Scientist: The target is cytidylate kinase from Nostocales: MSSKIIIINGPPGVGKSTTAELLAQSFQNSVCIRGDDIKHWIVNRNSKDLTKGLTYINGGACCRNYLQAGYELIVFEYVFTKKADVERFIENCGIKESCFLFTLIAPLSIIKQREKLRFNRKPLGEAVDIAYDDIIKNKSDLGTFIDTEFISPQEVCELIHIRCFPKA

The starting nanobody, numbered sequentially along its chain, is: QVQLVESGGGLVQSGDSLRLSCTASGRDLFYFIFGWYRQAPGKRRELVADIKILGRTNYADSVKGRFTISRDNTKDTVYLQMNSLKPEDTAVYYCNAYDVINGDNYWGKGTQVTVSS

This is the structural model for those sequences.
Amino acid sequence: MSSKIIIINGPPGVGKSTTAELLAQSFQNSVCIRGDDIKHWIVNRNSKDLTKGLTYINGGACCRNYLQAGYELIVFEYVFTKKADVERFIENCGIKESCFLFTLIAPLSIIKQREKLRFNRKPLGEAVDIAYDDIIKNKSDLGTFIDTEFISPQEVCELIHIRCFPKA
Amino acid sequence: QVQLVESGGGLVQSGDSLRLSCTASGRDLFYFIFGWYRQAPGKRRELVADIKILGRTNYADSVKGRFTISRDNTKDTVYLQMNSLKPEDTAVYYCNAYDVINGDNYWGKGTQVTVSS
């Protein structure tokens, strides 16, 4: 019906990319954007002042462009730990009412097991702990939480679909 | 917020069948994982079976092939069909509902199942 931007948040290793890809694949005219891809457009990240916040700004702007182009679903997945980052992203989307934020979570031990088993990727170590702790600390600012410990990525997508596209 | 009422327990003989029912009240129950747990005297409460929002089921090894969990969303009711009952199935059976969004567990008061040899 109306176009939507769905933000898939969560600590590294929780399964954001898998969920985001499955959700986008369920729609004919959809876009799936990884914040990490946008972050890595900067070749030499030698100046923190120049790169500050750009992934959230550019991610929001990209989602705005696809929304304005008429795509039914734009899925953006990245790590959001702070209210300010969420606000920065949504401001650049331009239409707050079209934005839905979901935070995927599971017990830290499960996330670490999932992250350790990821094929062809270096373990993220302390970064996982830090992101997890910040997400829990700021839970009230980070949208709807979905506990993924006991449900599959397909079931997570169904929950998101029902919540964002309720039957009349 | 969510109330669970079990029924269907009782005393039966080894080899008999029994069907437990759990009726739930509340809004948005479609998004819950429902399960049956049991607790025999002197033992810890253990999972018997659960059923996910898309109908995917999981069973304890001790009941596979004998028990079947199902849910009827039009009646807000979860069933446990228990076939080929054994004395070791004797326990209080509890209905559980888990809200994956809010992280809340709800428990019924339980229904006694006694299987005589």
């Amino acid at each position: 019906m109306s176009s939507k931007i769905i933000i898939i948040n969560g600590p590294p290793g929780v399964g954001k990319s898998t969920t985001a890809e499955l959700l986008a694949q369920s729609f004919q005219n959809s876009v799936c954007i990884r914040g990490d891809d946008i972050k890595h457009w900067i070749v030499n990240r030698n100046s923190k002042d120049l790169t500050k916040g750009l992934t959230y700004i550019n991610g929001g702007a990209c989602c705005r462009n696809y929304l304005q182009a008429g795509y039914e679903l734009i899925v953006f997945e990245y790590v959001f730990t702070k209210k300010a980052d969420v606000e920065r992203f949504i401001e650049n989307c331009g239409i707050k009412e079209s934005c839905f934020l979901f935070t995927l979570i599971a017990p830290l031990s499960i996330i670490k097991q999932r992250e350790k088993l990821r094929f062809n990727r270096k373990p993220l170590g302390e970064a996982v702990d830090i992101a997890y702790d910040d997400i829990i600390k700021n839970k009230s600012d980070l949208g709807t939480f979905i506990d993924t410990e006991f449900i599959s990525p397909q079931e997570v997508c169904e929950l998101i679909h029902i919540r964002c596209f309720p039957k009349a | 917020q969510v109330q669970l009422v079990e029924s269907g327990g009782g005393l039966v003989q080894s080899g008999d069948s029994l069907r437990l029912s759990c009726t739930a009240s509340g809004r948005d129950l479609f998004y819950f994982i429902f399960g049956w747990y049991r607790q025999a005297p002197g033992k810890r409460r253990e999972l018997v079976a659960d059923i996910k929002i898309l109908g995917r089921t999981n069973y304890a090894d001790s009941v596979k092939g004998r028990f079947t969990i199902s849910r009827d969303n039009t009646k807000d009711t979860v069933y446990l069909q228990m076939n080929s009952l054994k004395p070791e199935d004797t326990a209080v059976y509890y209905c559980n509902a888990y809200d994956v969004i809010n992280g809340d567990n709800y428990w019924g008061k339980g229904t006694q199942v006694t299987v005589s040899s």

Colleague: All the structures and outcomes here are computed predictions about the interface, not measurements.

Scientist: What does proline in place of the binder's Tyr98 do?

Colleague: It is predicted to be harmful. Tyr98, in CDR3, lies against the target's Asp147 and hydrogen-bonds to it. The proline variant cannot be placed reliably on the target, so its contacts are unknown.

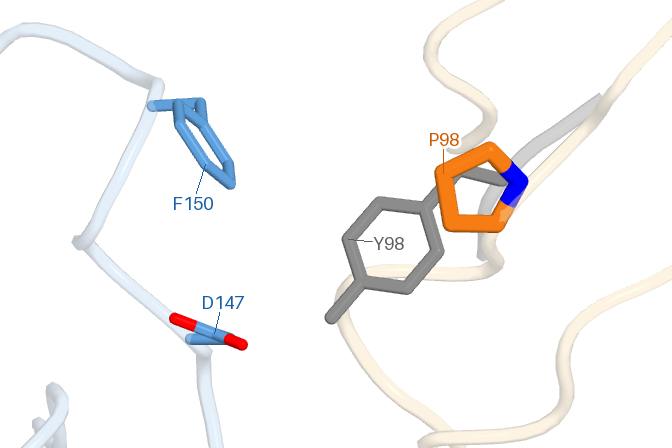
Proline (orange) in place of Tyr98 (gray), with target residues Asp147 and Phe150 (blue). In every panel, a dashed line is a polar contact in that particular model; the text counts only contacts that most of the models share.

Scientist: And asparagine in place of Arg56, in CDR2?

Colleague: That is expected to reduce affinity. Arg56 forms a salt bridge with the target's Glu155, which a short, neutral asparagine cannot reproduce. How this variant sits on the target is uncertain.

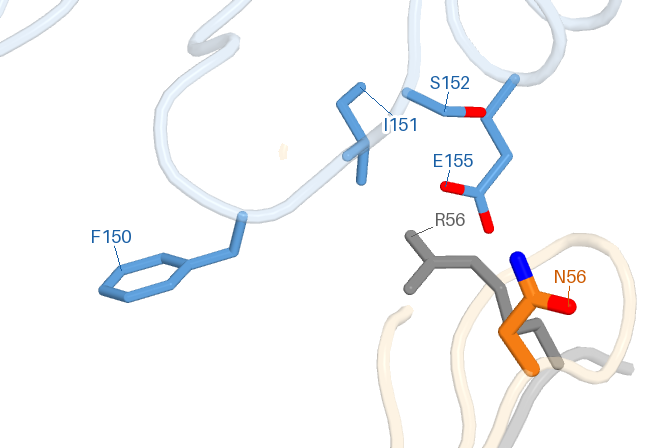
Asparagine in place of Arg56, with target residues Phe150 and Glu155.

Scientist: What about proline in place of Ile53, also in CDR2?

Colleague: The swap is predicted to be helpful, and this variant becomes the running best. Ile53 rests against the target's Glu155 and Leu159, whereas proline only grazes Ile151 and Leu159. Elsewhere, binder Phe30 and Leu54 gain contact with target Leu159, and binder Ile101 with target Thr144, while binder Tyr31 leaves target Ile162. Proline may help indirectly, by shaping the loop.

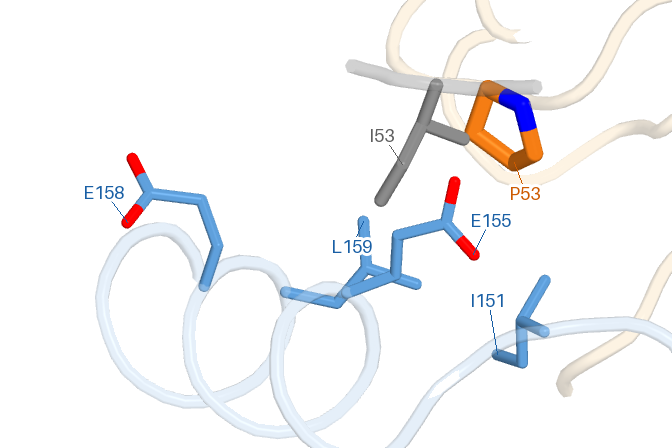
Proline in place of Ile53, with target residues Ile151, Glu155 and Leu159.

Scientist: Keeping Pro53, how does methionine in place of Gly103 fare?

Colleague: It is expected to enhance affinity and joins the running best. This CDR3 glycine has no lasting contact, while methionine reaches the target's Phe145 and Asp147. The newly covered surface probably outweighs a contact lost between binder Leu54 and target Leu159.

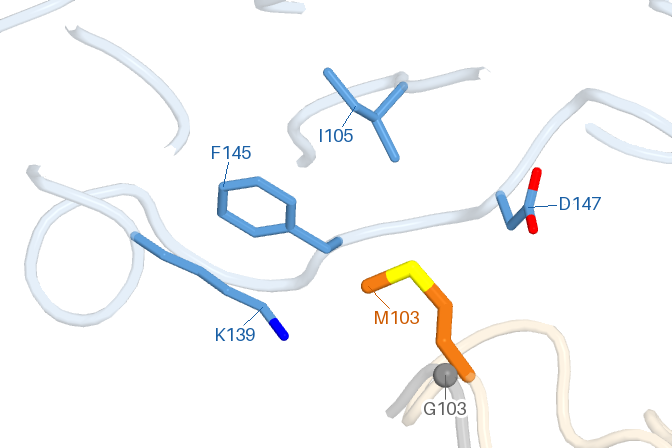
Methionine in place of Gly103, with target residues Phe145 and Asp147.

Scientist: Suppose the binder has isoleucine in place of Arg56?

Colleague: Predicted affinity falls. Isoleucine still touches the target's Glu155 but cannot pair with its charge. Binder Lys52 gains a hydrogen bond to the backbone of target Phe150, apparently too little to replace the salt bridge.

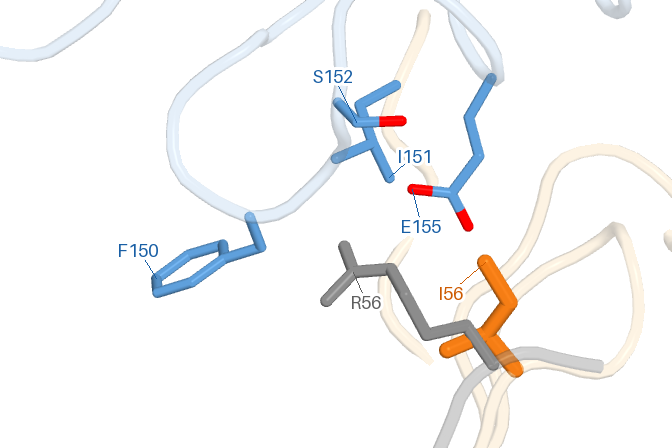
Isoleucine in place of Arg56, with target residues Phe150 and Glu155.

Scientist: In CDR1, what comes of glutamate in place of Tyr31?

Colleague: This is predicted to be helpful, so the running best now carries Glu31, Pro53 and Met103. Tyrosine's contact with the target's Leu159 gives way to a salt bridge with Arg163 on the same helix. Charge pairing is a likely reason, though binder Val100 also gains contact with target Ile151, and binder Ile101 with target Arg163.

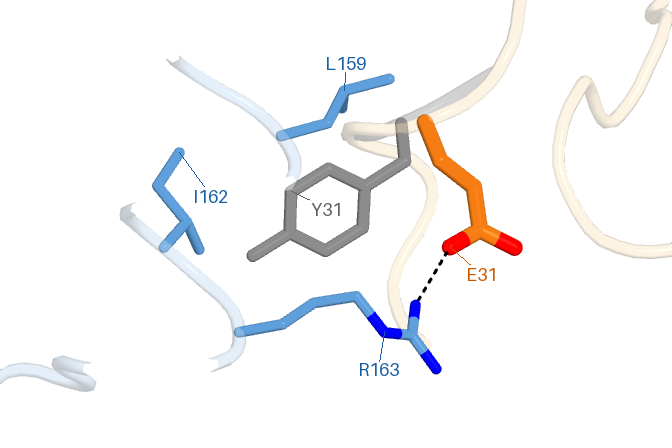
Glutamate in place of Tyr31, with target residues Leu159 and Arg163.

Scientist: And proline in place of Val100, in CDR3?

Colleague: It is expected to reduce affinity. Both residues make a backbone-to-backbone hydrogen bond with the target's Asp147 and sit against its Ile151, so the contacts do not explain the loss.

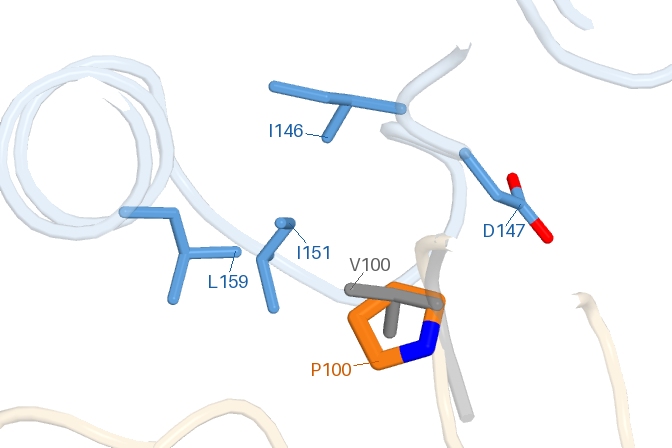
Proline in place of Val100, with target residues Asp147 and Ile151.

Scientist: Next door, what does glutamine in place of Ile101 do?

Colleague: That swap is predicted to be very harmful. Isoleucine leans on the target's Arg163; glutamine hydrogen-bonds to it instead, and binder Val100 loses contact with target Ile151. A polar bond seems a poor trade for the nonpolar fit here.

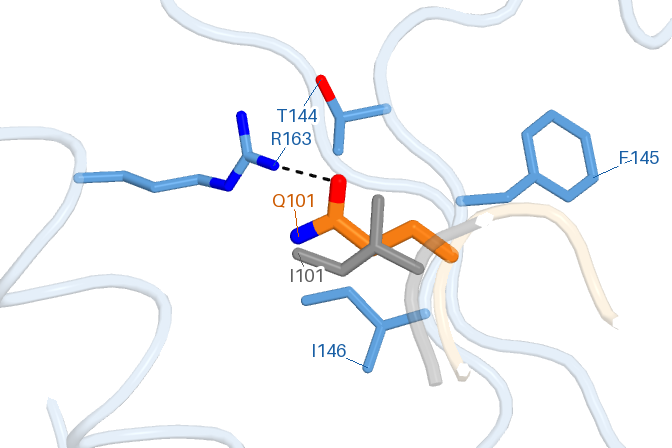
Glutamine in place of Ile101, with target residues Ile146 and Arg163.

Scientist: How about tyrosine in place of the binder's Arg56?

Colleague: Reduced affinity is expected. In the running best, Arg56 both pairs with the target's Glu155 and hydrogen-bonds to its Phe150 backbone. Tyrosine merely rests against Glu155. Binder Lys52 takes over the backbone bond, which suggests that the missing charge is what matters.

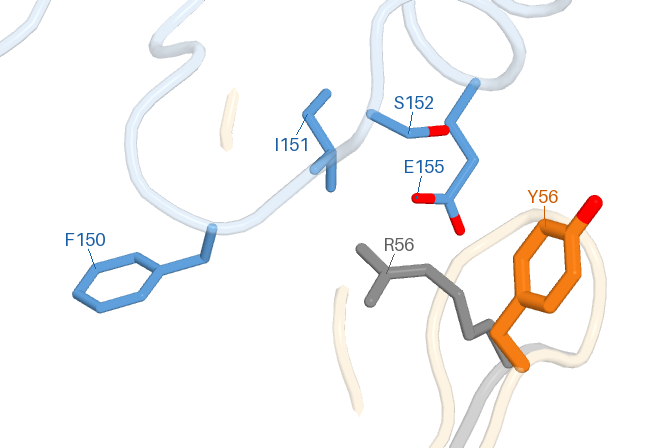
Tyrosine in place of Arg56, with target residues Phe150 and Glu155.

Scientist: What happens with phenylalanine in place of Tyr98?

Colleague: It is expected to reduce affinity sharply. The ring still meets the target's Asp147, but the hydrogen bond disappears. Since only the hydroxyl is removed, that bond is probably a major part of tyrosine's contribution.

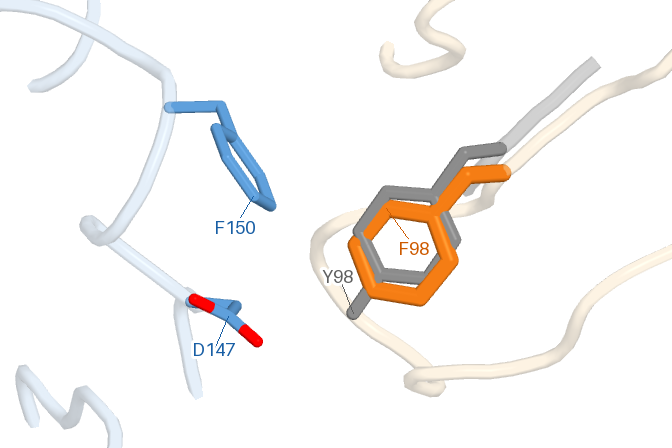
Phenylalanine in place of Tyr98, with target residues Asp147 and Phe150.

Scientist: And glutamate in place of Tyr98?

Colleague: This too is predicted to be very harmful. It gives up tyrosine's hydrogen bond and ring contact, and brings a negative charge close to the target's Asp147. The two acids likely repel each other.

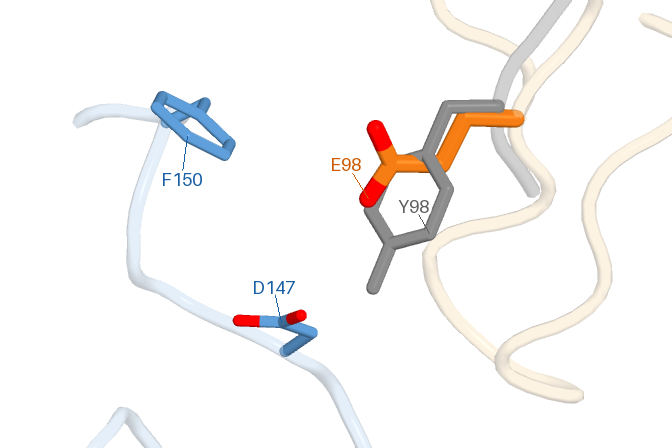
Glutamate in place of Tyr98, with target residues Asp147 and Phe150.

Scientist: What of serine in place of Ile101?

Colleague: Serine is predicted to be harmful. It hydrogen-bonds to the target's Arg163 where isoleucine lies against it, and the binder's Ile33 and Val100 both lose target Ile151. As with glutamine, the new bond seems not to repay the lost nonpolar contact.

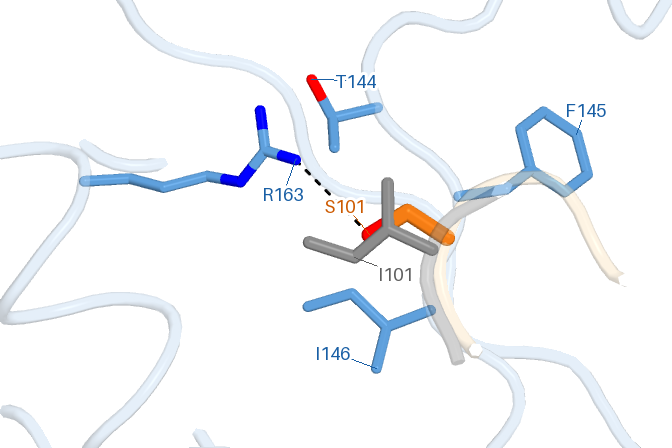
Serine in place of Ile101, with target residues Ile146 and Arg163.

Scientist: How does leucine in place of Ile101 compare with the running best?

Colleague: Expected affinity is lower. Leucine keeps contact with the target's Arg163 and adds its Ile146, but the salt bridge from binder Glu31 to Arg163 is lost. Different branching may disturb that pair, so being hydrophobic appears insufficient.

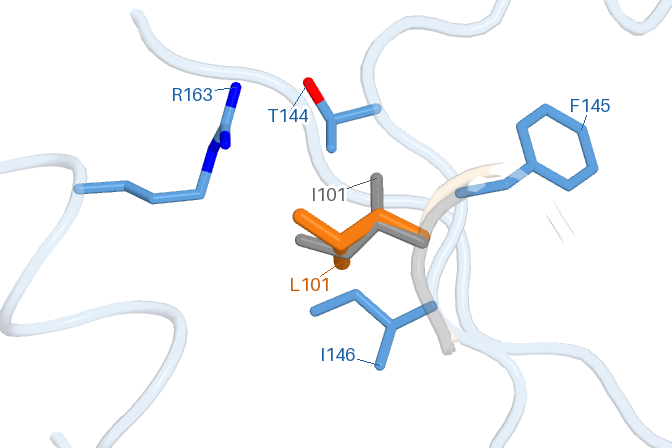
Leucine in place of Ile101, with target residues Ile146 and Arg163.

Scientist: In CDR2, what about tyrosine in place of Lys52?

Colleague: The swap is predicted to be harmful. Lysine touches the target's Phe150 and Glu155; tyrosine keeps Phe150 but trades Glu155 for Ile151. A positive charge near that glutamate may be useful even without a salt bridge.

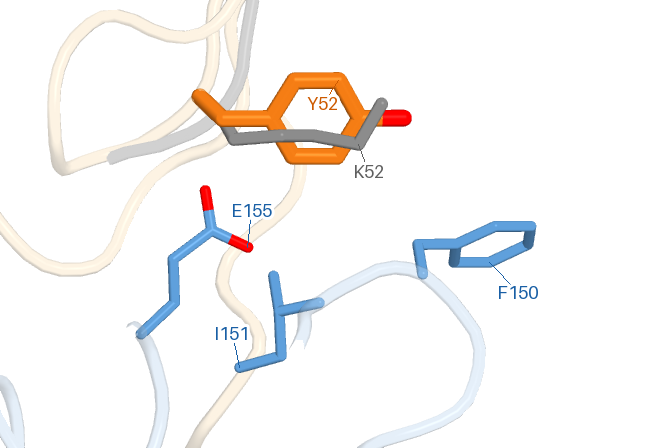
Tyrosine in place of Lys52, with target residues Phe150, Ile151 and Glu155.

Scientist: And alanine in place of the binder's Ile101?

Colleague: A large reduction in affinity is expected. Alanine only brushes the target's Lys139, Phe145 and Arg163, and is probably too small to fill isoleucine's place against Arg163. Binder Met103 picks up target Lys139, but binder Val100 loses target Ile151.

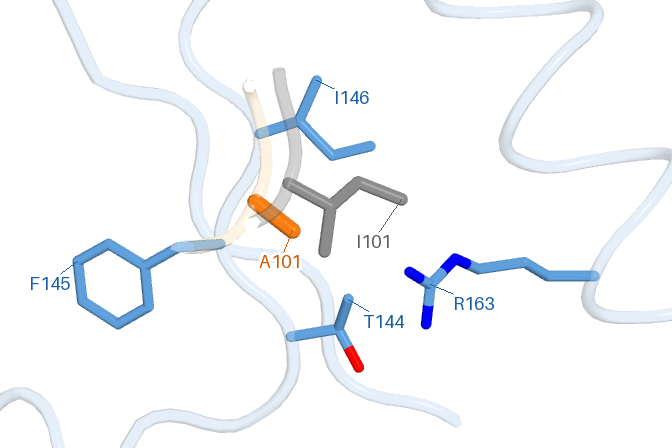
Alanine in place of Ile101, with target residues Phe145 and Arg163.

Scientist: What does asparagine in place of Leu54 do in CDR2?

Colleague: It is predicted to be harmful. Leucine spans the target's Glu155 and Glu158. Asparagine touches and hydrogen-bonds to Glu155 but gives up Glu158, and binder Val100 loses target Ile151. Covering this helix may be worth more than the added bond.

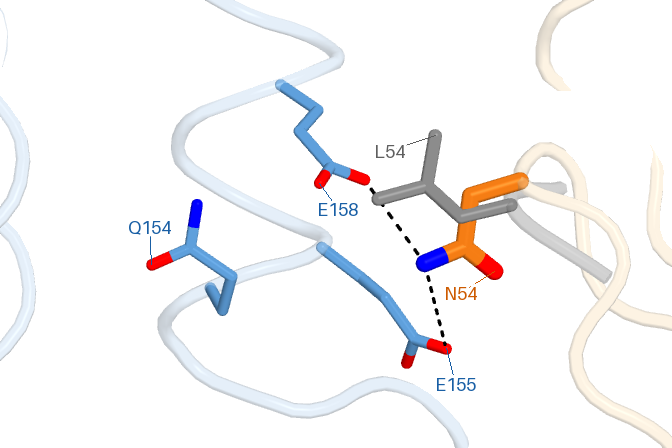
Asparagine in place of Leu54, with target residues Glu155 and Glu158.

Scientist: And leucine in place of Arg56?

Colleague: That is expected to reduce affinity. Leucine makes no persistent contact, forfeiting arginine's bonds to the target's Glu155 and Phe150. The binder's Lys52 now hydrogen-bonds to the Phe150 backbone, and its Leu54 backbone to Glu155, but these apparently cannot replace the salt bridge.

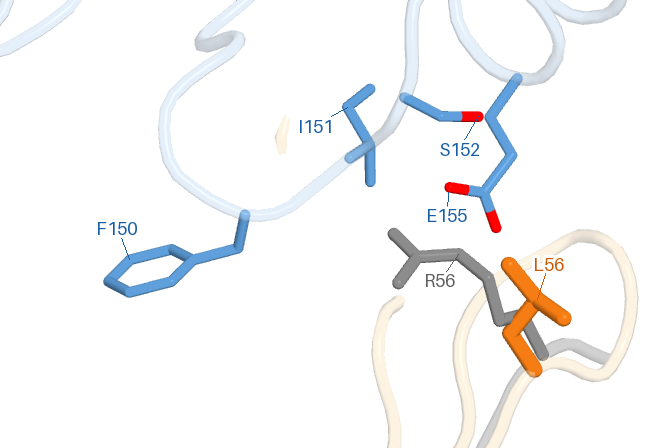
Leucine in place of Arg56, with target residues Phe150 and Glu155.

Scientist: Which design is best overall?

Colleague: The one with proline in place of Ile53, methionine in place of Gly103 and glutamate in place of Tyr31. Together they are expected to enhance affinity greatly over the start, though the modelled interface carries only moderate confidence.

Its sequence is: QVQLVESGGGLVQSGDSLRLSCTASGRDLFEFIFGWYRQAPGKRRELVADIKPLGRTNYADSVKGRFTISRDNTKDTVYLQMNSLKPEDTAVYYCNAYDVINMDNYWGKGTQVTVSS

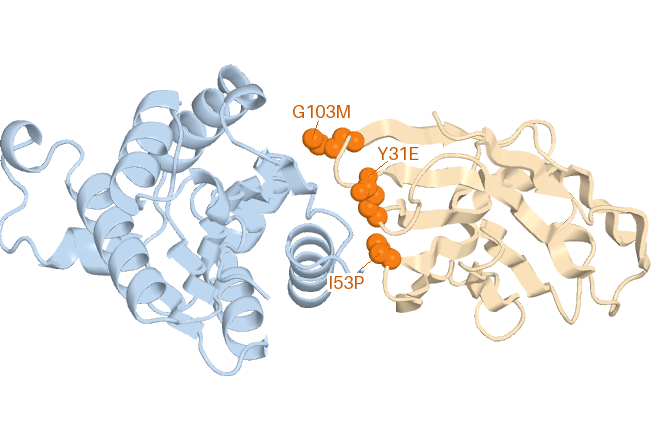
The whole final complex, with the target pale blue, the binder pale orange and the side chains of binder Glu31, Pro53 and Met103 as orange spheres.

Scientist: So what does this target want from a binder?

Colleague: The predictions favor matched partners for its charged residues: arginine at binder position 56 for Glu155, glutamate at 31 for Arg163, and a tyrosine hydroxyl at 98 for Asp147, whose backbone also bonds to binder Val100.

Around these, they favor close, mostly nonpolar contact. The binder's Phe30 and Leu54 cover the target helix from Glu155 to Ile162, while its Ile33, Lys52 and Val100 meet the target loop at Phe150 and Ile151. Binder Ile101 fits against target Arg163, and binder Met103 reaches the target strand at Phe145 and Asp147. Proline suits binder position 53 despite making little contact.

On the binder, the predictions argue against neutral replacements at 56, losing the hydroxyl or adding an acid at 98, and polar, small or differently branched residues at 101. They also disfavor tyrosine at 52, asparagine at 54, and proline at 98 or 100.